Mutating a three-helix minibinder against an ankyrin repeat protein

The starting design is a 67-residue minibinder that lays three helices against an ankyrin repeat family protein. All structures and binding effects described here are computed, and none has been measured.

Target sequence: MLYGGNRTNTNGYRYQRTLDAPTQKLFKAIDDENLEAFKQALEGDADVNAFDEGYTPLMTIIMNGDDSPICLKMMMLLLQHQSLNINAQETKERNTALHLAFRMENRNFVQMLLRACLQTQE

Starting binder: RLSRDEQLEAGEARARRRSAALRRALQEKGLAFLRAKGVPVEGLFSSDSSQENYDNLAEVVLEVAAQ

Backbone model:
């Protein structure tokens, strides 16, 4: 099926489906802080807007923290991705990635996200 | 591995140890964003509490960024 991957119905967040292989690899690469696997997942057409346990890849990078040089690079690559929905909201409290970065007081991630928001105003 | 909610809680625990100097640096970035958007910034630092000033700035920034 064309919407939300082959197994997702119209109510996807309510009926969590198995993520496809490149998208699973993307989330695992973030957890492992493995930049090469992260790049490979992106080249394998991972869904950069997918939800894993209610959080997007952008949000899971933020959870690792901006004192990780690898996560800084992952953030940079993800923000350059043309399909990224920077305003996606996690499923529990409807917070965006920028909200989470402020809550974690991640100076570098806040700066990167704000700059990206200014660039998308065009 | 930790669940995503547990990862979020761990990140927030790390944030509670951050200094007032880091919080001020974050405020400056938020102010620069608001100025770039043409949003008035007078009065945003009216509280004696640095945490309250940070939270108030963040709320305005988040609202503007969502537009």
């Amino acid at each position: 099926m064309l919407y939300g991957g082959n197994r997702t119905n119209t109510n996807g967040y309510r009926y969590q489906r198995t993520l496809d292989a490149p998208t699973q690899k993307l989330f695992k690469a973030i957890d492992d802080e493995n930049l090469e696997a992260f790049k490979q997942a992106l080249e394998g057409d991972a869904d950069v807007n997918a939800f894993d346990e209610g959080y997007t890849p952008l949000m899971t990078i933020i959870m690792n923290g901006d004192d990780s040089p690898i996560c800084l690079k992952m953030m940079m690559l993800l923000l350059q991705h043309q399909s990224l929905n920077i305003n996606a909201q996690e499923t529990k409290e409807r917070n965006t990635a920028l909200h989470l970065a402020f809550r974690m007081e991640n100076r570098n991630f806040v700066q990167m996200l704000l700059r990206a928001c200014l660039q998308t105003q065009e | 591995r930790l669940s995503r909610d547990e990862q979020l809680e761990a990140g927030e625990a790390r944030a509670r140890r951050r200094s007032a100097a880091l919080r001020r640096a974050l405020q400056e970035k938020g102010l620069a964003f608001l100025r770039a958007k043409g949003v008035p910034v007078e009065g945003l630092f009216s509280s004696d509490s640095s945490q309250e000033n940070y939270d108030n700035l963040a709320e305005v920034v988040l609202e503007v960024a969502a537009q």

At the binder's N-terminus, Arg1 and Arg4 face an acidic target patch of Asp31, Asp52 and Glu53. Further along, binder Glu12 pairs with target Arg103, while binder Arg18 and Arg23 converge on target Glu105. Helix 2 runs past the target's Arg107, Val110, Leu114 and Leu118, and helix 3 covers the target's Phe102. Each variant is built on the template, the best design so far, and compared with it.

When introduced together, arginine 18 to lysine, leucine 22 to lysine and valine 61 to isoleucine greatly impair predicted binding. In the template, Arg18 hydrogen-bonds to target Asn106 and the backbone of Met104 and Glu105, Leu22 rests on target Arg107, and Val61 on target Phe102. The variant cannot be placed reliably, but lysine offers fewer hydrogen-bond donors than arginine, and Lys22 may repel Arg107.

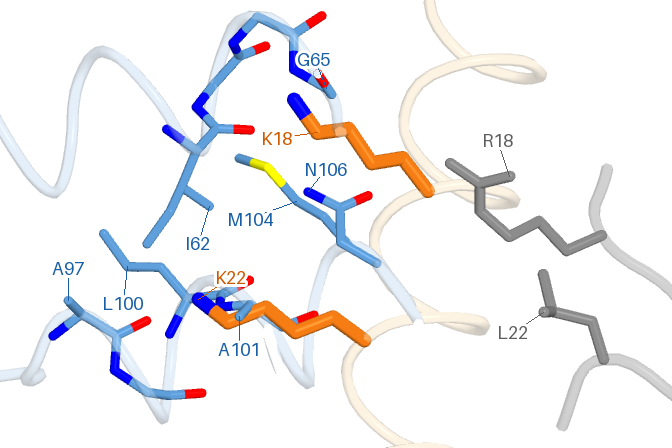
Arginine 18 and leucine 22 to lysine, overlaid on the template's pose near target Met63, Met104 and Asn106, with old side chains gray, new ones orange and target residues blue. The close-ups each come from a single predicted structure, whose polar contacts are dashed; the text follows the consensus of the predictions, so the two can differ.

Engineered into the template, aspartate 5 to glutamate, arginine 23 to asparagine and leucine 26 to arginine loosen modelled binding. Asp5 originally hydrogen-bonds to target Tyr55, Arg23 pairs with target Glu105, and Leu26 lies against target Glu105, Arg107 and Val110. The new pose is uncertain, though Asn23 cannot form a salt bridge and Arg26 brings charge to a partly nonpolar site.

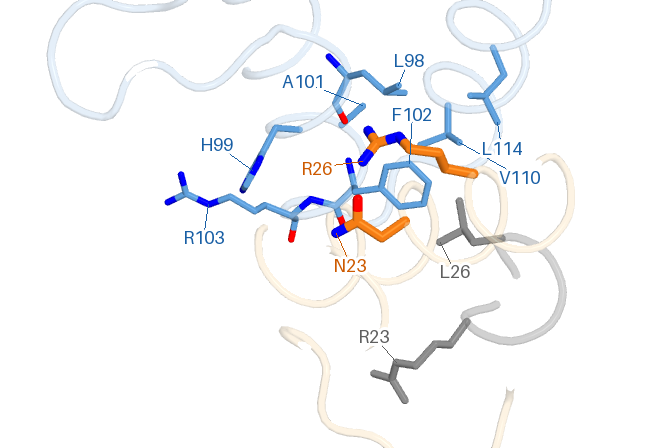
Leucine 26 to arginine and arginine 23 to asparagine, overlaid on the template's pose near target Phe102, Arg103 and Val110.

Under aspartate 5 to glutamate and arginine 23 to lysine, predicted affinity goes down sharply. Both keep their charge, yet no dependable pose emerges. Reach or hydrogen-bond geometry toward the target's Tyr55 or Glu105 may matter, but this pair cannot tell us which.

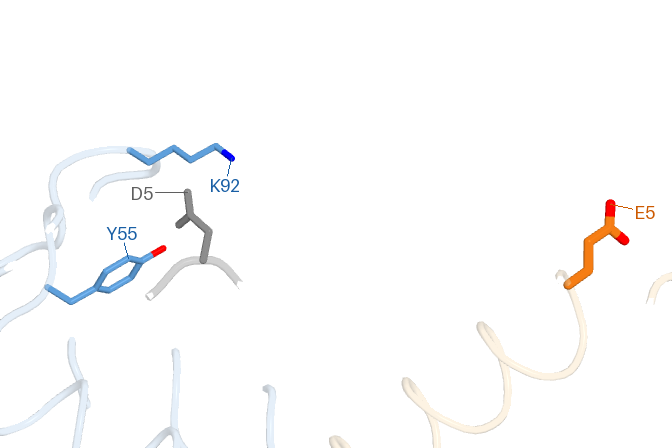
Aspartate 5 to glutamate, overlaid on the template's pose beside target Tyr55 and Lys92.

Set against the template, lysine 29 to aspartate computes as a far better binder. Lys29 only leans on target Gln111, whereas Asp29 hydrogen-bonds to it and forms a salt bridge with target Arg107. Binder Ala25 also settles against Arg107, and Leu8 against target Met63. This lone mutation earns the credit, probably by turning charge repulsion into attraction, and the variant becomes the template.

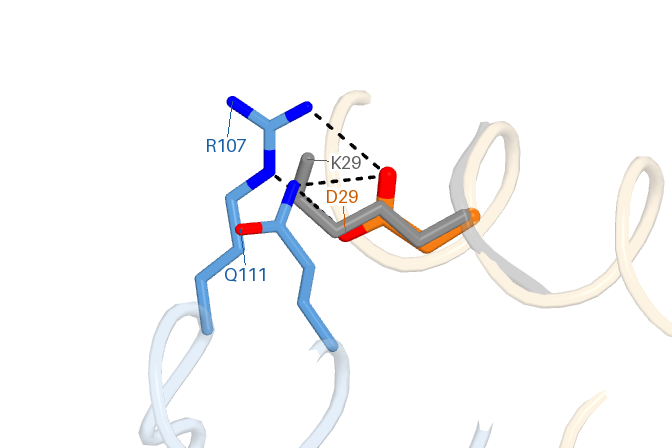
Lysine 29 to aspartate, with target Arg107 and Gln111.

According to the prediction, arginine 4 to aspartate with alanine 65 to glutamine makes the binder much worse at holding the target. Arg4 forms salt bridges with target Asp31 and Asp52 and lies along Glu53, Tyr55 and Thr60. Asp4 keeps none of this, plausibly because acid now faces acid. Gln65 gains contact with target Cys117, but the binder moves and Asp5 loses target Tyr55 and Lys92.

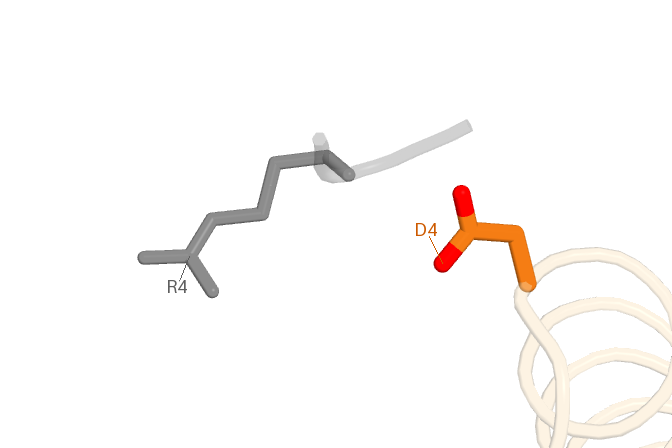
Arginine 4 to aspartate, with the old binder overlaid on the new pose and no target residue close enough to draw.

Checked in silico, arginine 4 to leucine, aspartate 5 to tryptophan and glycine 11 to valine look like a major downgrade. The charged contacts of Arg4 and Asp5 disappear, and Val11 finds no lasting partner where glycine grazed target Met104. The binder is displaced, separating its Glu12 from target Arg103. Hydrophobic side chains seem poor substitutes on this charged surface.

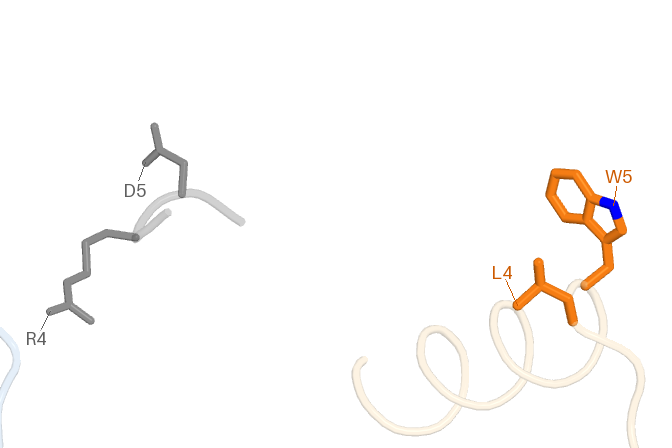
Arginine 4 to leucine and aspartate 5 to tryptophan, with the old binder overlaid on the new pose and no target residue within drawing range.

Introducing arginine 4 to glutamine, aspartate 5 to glutamate and arginine 23 to glutamate severely impairs predicted binding. With no trustworthy pose, we can only infer that Gln4 lacks the charge for the target's acidic patch and that Glu23 repels its former partner, target Glu105.

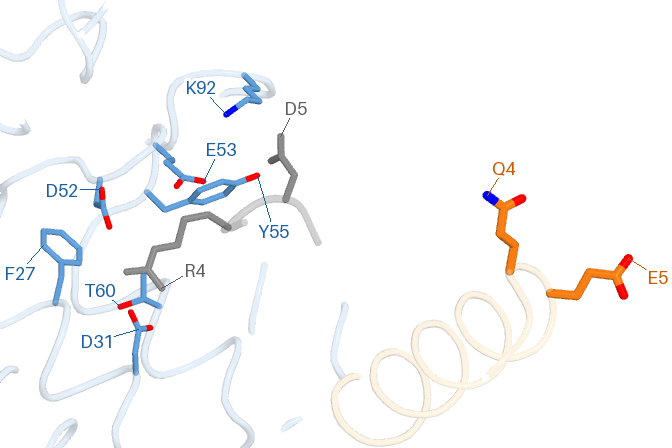
Arginine 4 to glutamine and aspartate 5 to glutamate, overlaid on the template's pose near target Asp31, Asp52, Tyr55 and Lys92.

Built into the template, alanine 15 to glycine, leucine 26 to isoleucine and alanine 66 to arginine tighten modelled binding. Ile26 keeps leucine's partners and adds target Phe102, so its branching may fit better. Gly15 largely gives up alanine's contact with target Met104 and Glu105, while binder Glu12 gains Met104 and Arg14 hydrogen-bonds to the backbone of target Gly65. Arg66, like alanine, only skims target Asn87. No single mutation can be credited, and all three enter the template.

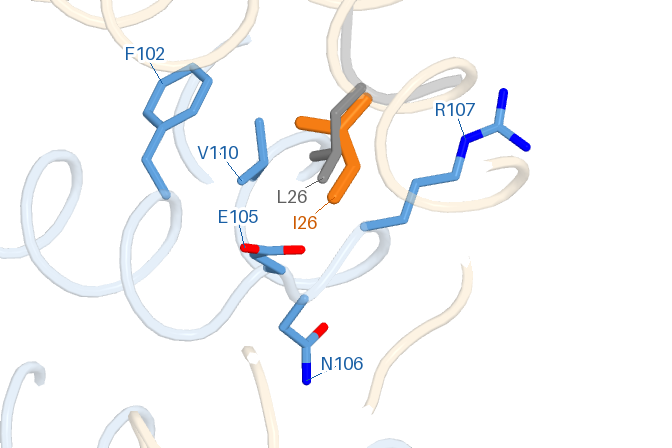
Leucine 26 to isoleucine, with target Phe102, Glu105, Arg107 and Val110.

With aspartate 5 to glutamate and leucine 62 to alanine, predicted affinity goes up. Glu5 keeps the bonds to target Tyr55 and Lys92 and fits more closely against the lysine. Ala62 gives up target Leu98 but retains His99, and binder Arg66 now lies against target Asn87, Gln89 and Thr96, perhaps using the freed space. Contacts with target Met104 and a hydrogen bond to Gln111 are lost. Both mutations are carried forward. Since Glu5 is tolerated here, the earlier losses with it may owe more to changing Arg23, although the template differed.

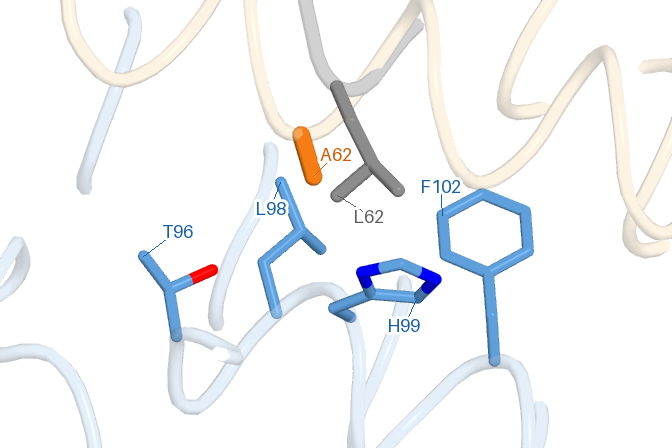
Leucine 62 to alanine, with target Thr96, Leu98, His99 and Phe102.

Compared with this template, arginine 14 to glutamate plus alanine 62 to serine is predicted to bind worse. Ser62 adds a hydrogen bond to the backbone of target His99, but Glu14 cannot donate the one Arg14 makes to the backbone of target Met63. Binder Arg1 and Arg4 also lose contacts with target Asp52. The new bond apparently does not compensate.

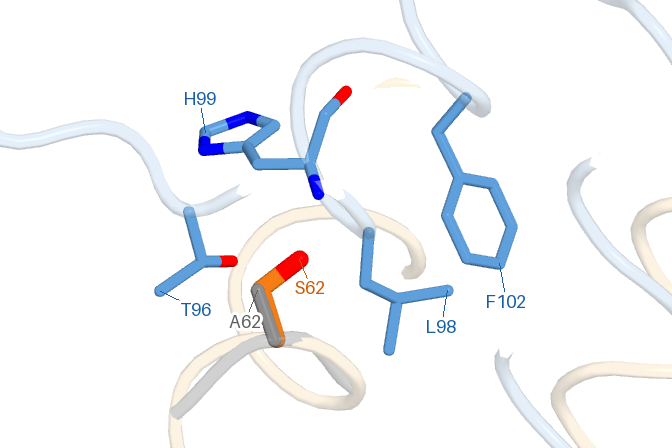
Alanine 62 to serine, with target Thr96, Leu98, His99 and Phe102.

The prediction has glutamine 7 to asparagine and isoleucine 26 to valine leaving the binder far worse at holding the target. Gln7 hydrogen-bonds to target Asn64, and Ile26 sits among target Phe102, Glu105, Arg107 and Val110. Each replacement is a carbon shorter and neither keeps a stable contact, suggesting that reach matters at one or both positions.

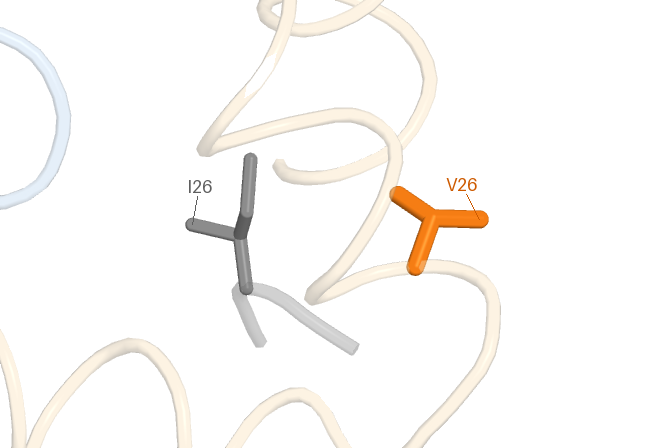
Isoleucine 26 to valine, with the old binder overlaid on the new pose and no target residue near enough to show.

Tested in silico, arginine 4 to tyrosine, glutamate 5 to aspartate and arginine 66 to tyrosine amount to a large downgrade. Tyr4 covers the same target surface as arginine and hydrogen-bonds to Asp52, but the salt bridges are gone. Asp5 hardly reaches target Tyr55 and Lys92, and Tyr66 keeps target Asn87 while losing Gln89 and Thr96. Filling the space at position 4 seems insufficient without the charge.

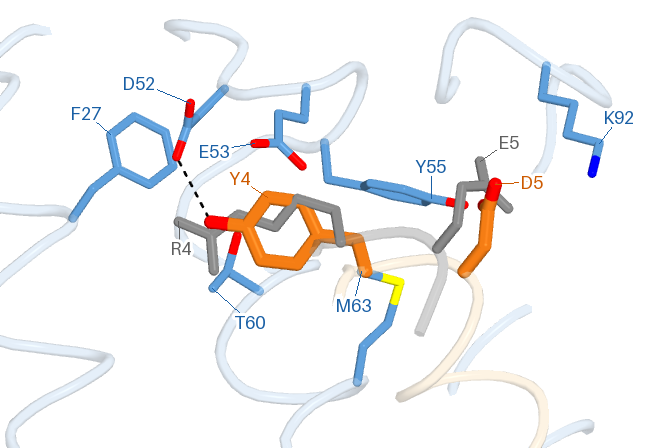
Arginine 4 to tyrosine and glutamate 5 to aspartate, with target Asp52, Glu53, Tyr55 and Lys92.

When placed in this binder, leucine 22 to phenylalanine and alanine 65 to lysine strongly impair predicted binding. Leu22 rests on target Arg107 and Ala65 on target Cys117. Larger residues might crowd either spot, but the variant's position is too uncertain for contacts to explain the loss.

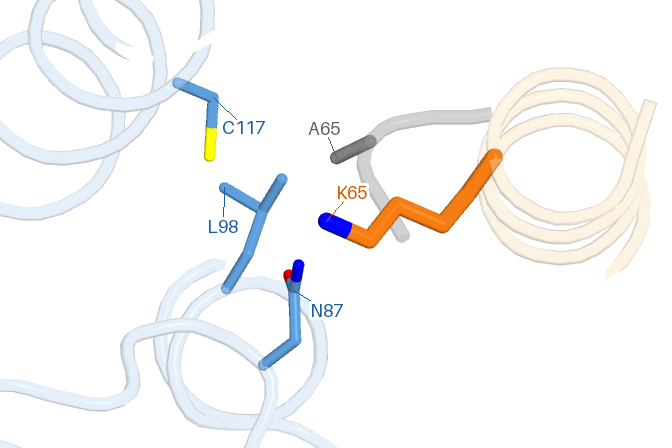
Alanine 65 to lysine, overlaid on the template's pose near target Asn87, Leu98 and Cys117.

Engineered into the template, serine 3 to asparagine, alanine 25 to tyrosine and alanine 58 to leucine loosen modelled binding considerably. Position 3 stays marginal beside target Glu53. Tyr25 extends from target Arg107 to Gln111, and Leu58 from target Phe102 to Leu98 and His99. Meanwhile, binder Arg1 and Arg4 lose contacts with target Asp52. The added bulk may disturb the fit at the far end, so more local contact need not help.

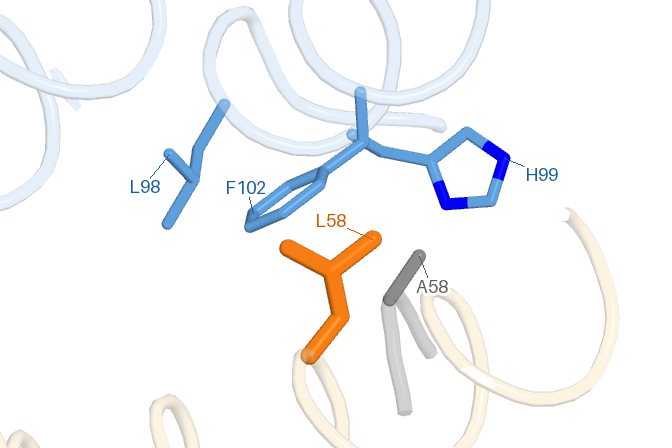
Alanine 58 to leucine, with target Leu98, His99 and Phe102.

Under phenylalanine 33 to methionine and alanine 62 to lysine, computed affinity falls steeply. Phe33 covers target Leu114, Cys117 and Leu118, whereas Met33 keeps just Leu114 and picks up Arg115. Lys62 leaves target His99 without finding a firm partner. Binder Tyr54 and Val61 also lose contacts with target Phe102, suggesting that helix 3 no longer seats properly.

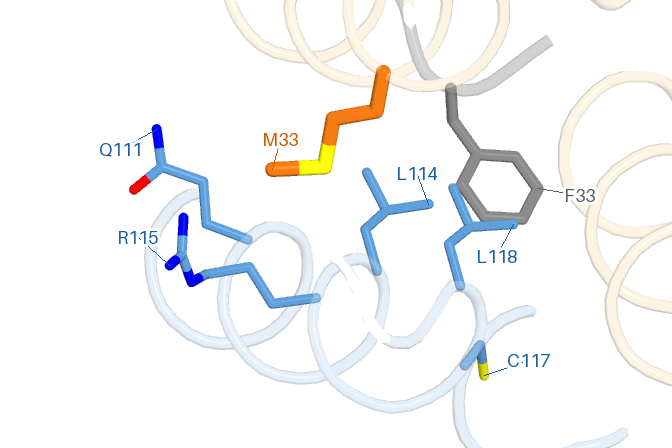
Phenylalanine 33 to methionine, with target Leu114, Arg115, Cys117 and Leu118.

Relative to the template, phenylalanine 33 to arginine with glutamate 59 to glutamine is predicted to be far worse. Arg33 merely brushes target Leu118, as might be expected of a charge on a hydrophobic patch. Position 59 is peripheral before and after. The binder moves, and its Tyr54 loses the hydrogen bond to the backbone of target Phe102.

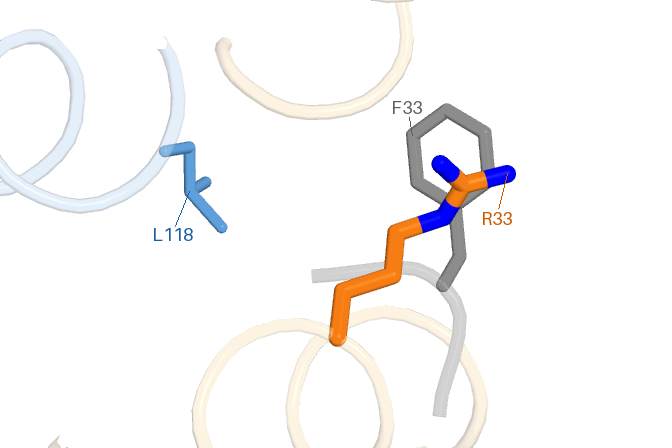
Phenylalanine 33 to arginine, with the old binder overlaid on the new pose beside target Leu118.

The best design overall carries Glu5, Gly15, Ile26, Asp29, Ala62 and Arg66. It is predicted to bind far better than the starting design, with a confidently modelled interface.

Final binder: RLSREEQLEAGEARGRRRSAALRRAIQEDGLAFLRAKGVPVEGLFSSDSSQENYDNLAEVVAEVARQ

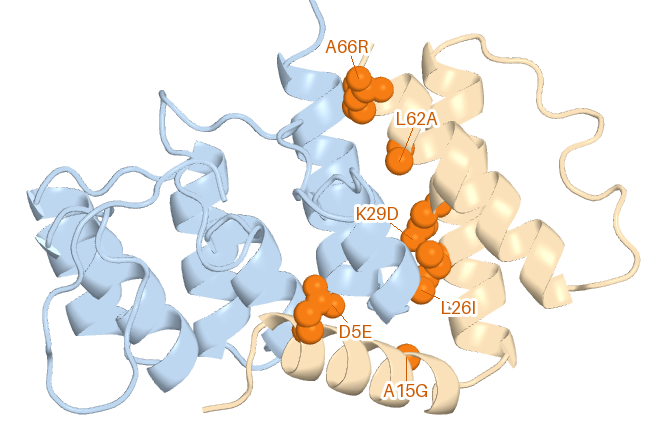
The final complex, with the target pale blue, the binder pale orange and side chains that differ from the start as orange spheres.

The predictions favor a binder that complements this target's charges. The best-supported choice, and the only one tested alone, is aspartate at position 29, facing target Arg107. They also favor arginines at 1 and 4 for the acidic patch, arginines at 18 and 23 around target Glu105, and acidic residues at 5 and 12 for target Lys92 and Arg103. Binder Gln7 and Arg14 supply hydrogen bonds at target Asn64 and Met63.

On the nonpolar surfaces, the predictions favor Phe33 over target Leu114 and Leu118, and Ile26, Tyr54 and Val61 around target Phe102. Alanines at 25, 58, 62 and 65 appear to let the helices sit close, with Arg66 reaching target Asn87, Gln89 and Thr96. Although the evidence comes from combined mutations, they argue against removing the arginine at 4 or 23, replacing Leu22 or Phe33, shortening or charging position 26, and enlarging those alanines simply to gain contact.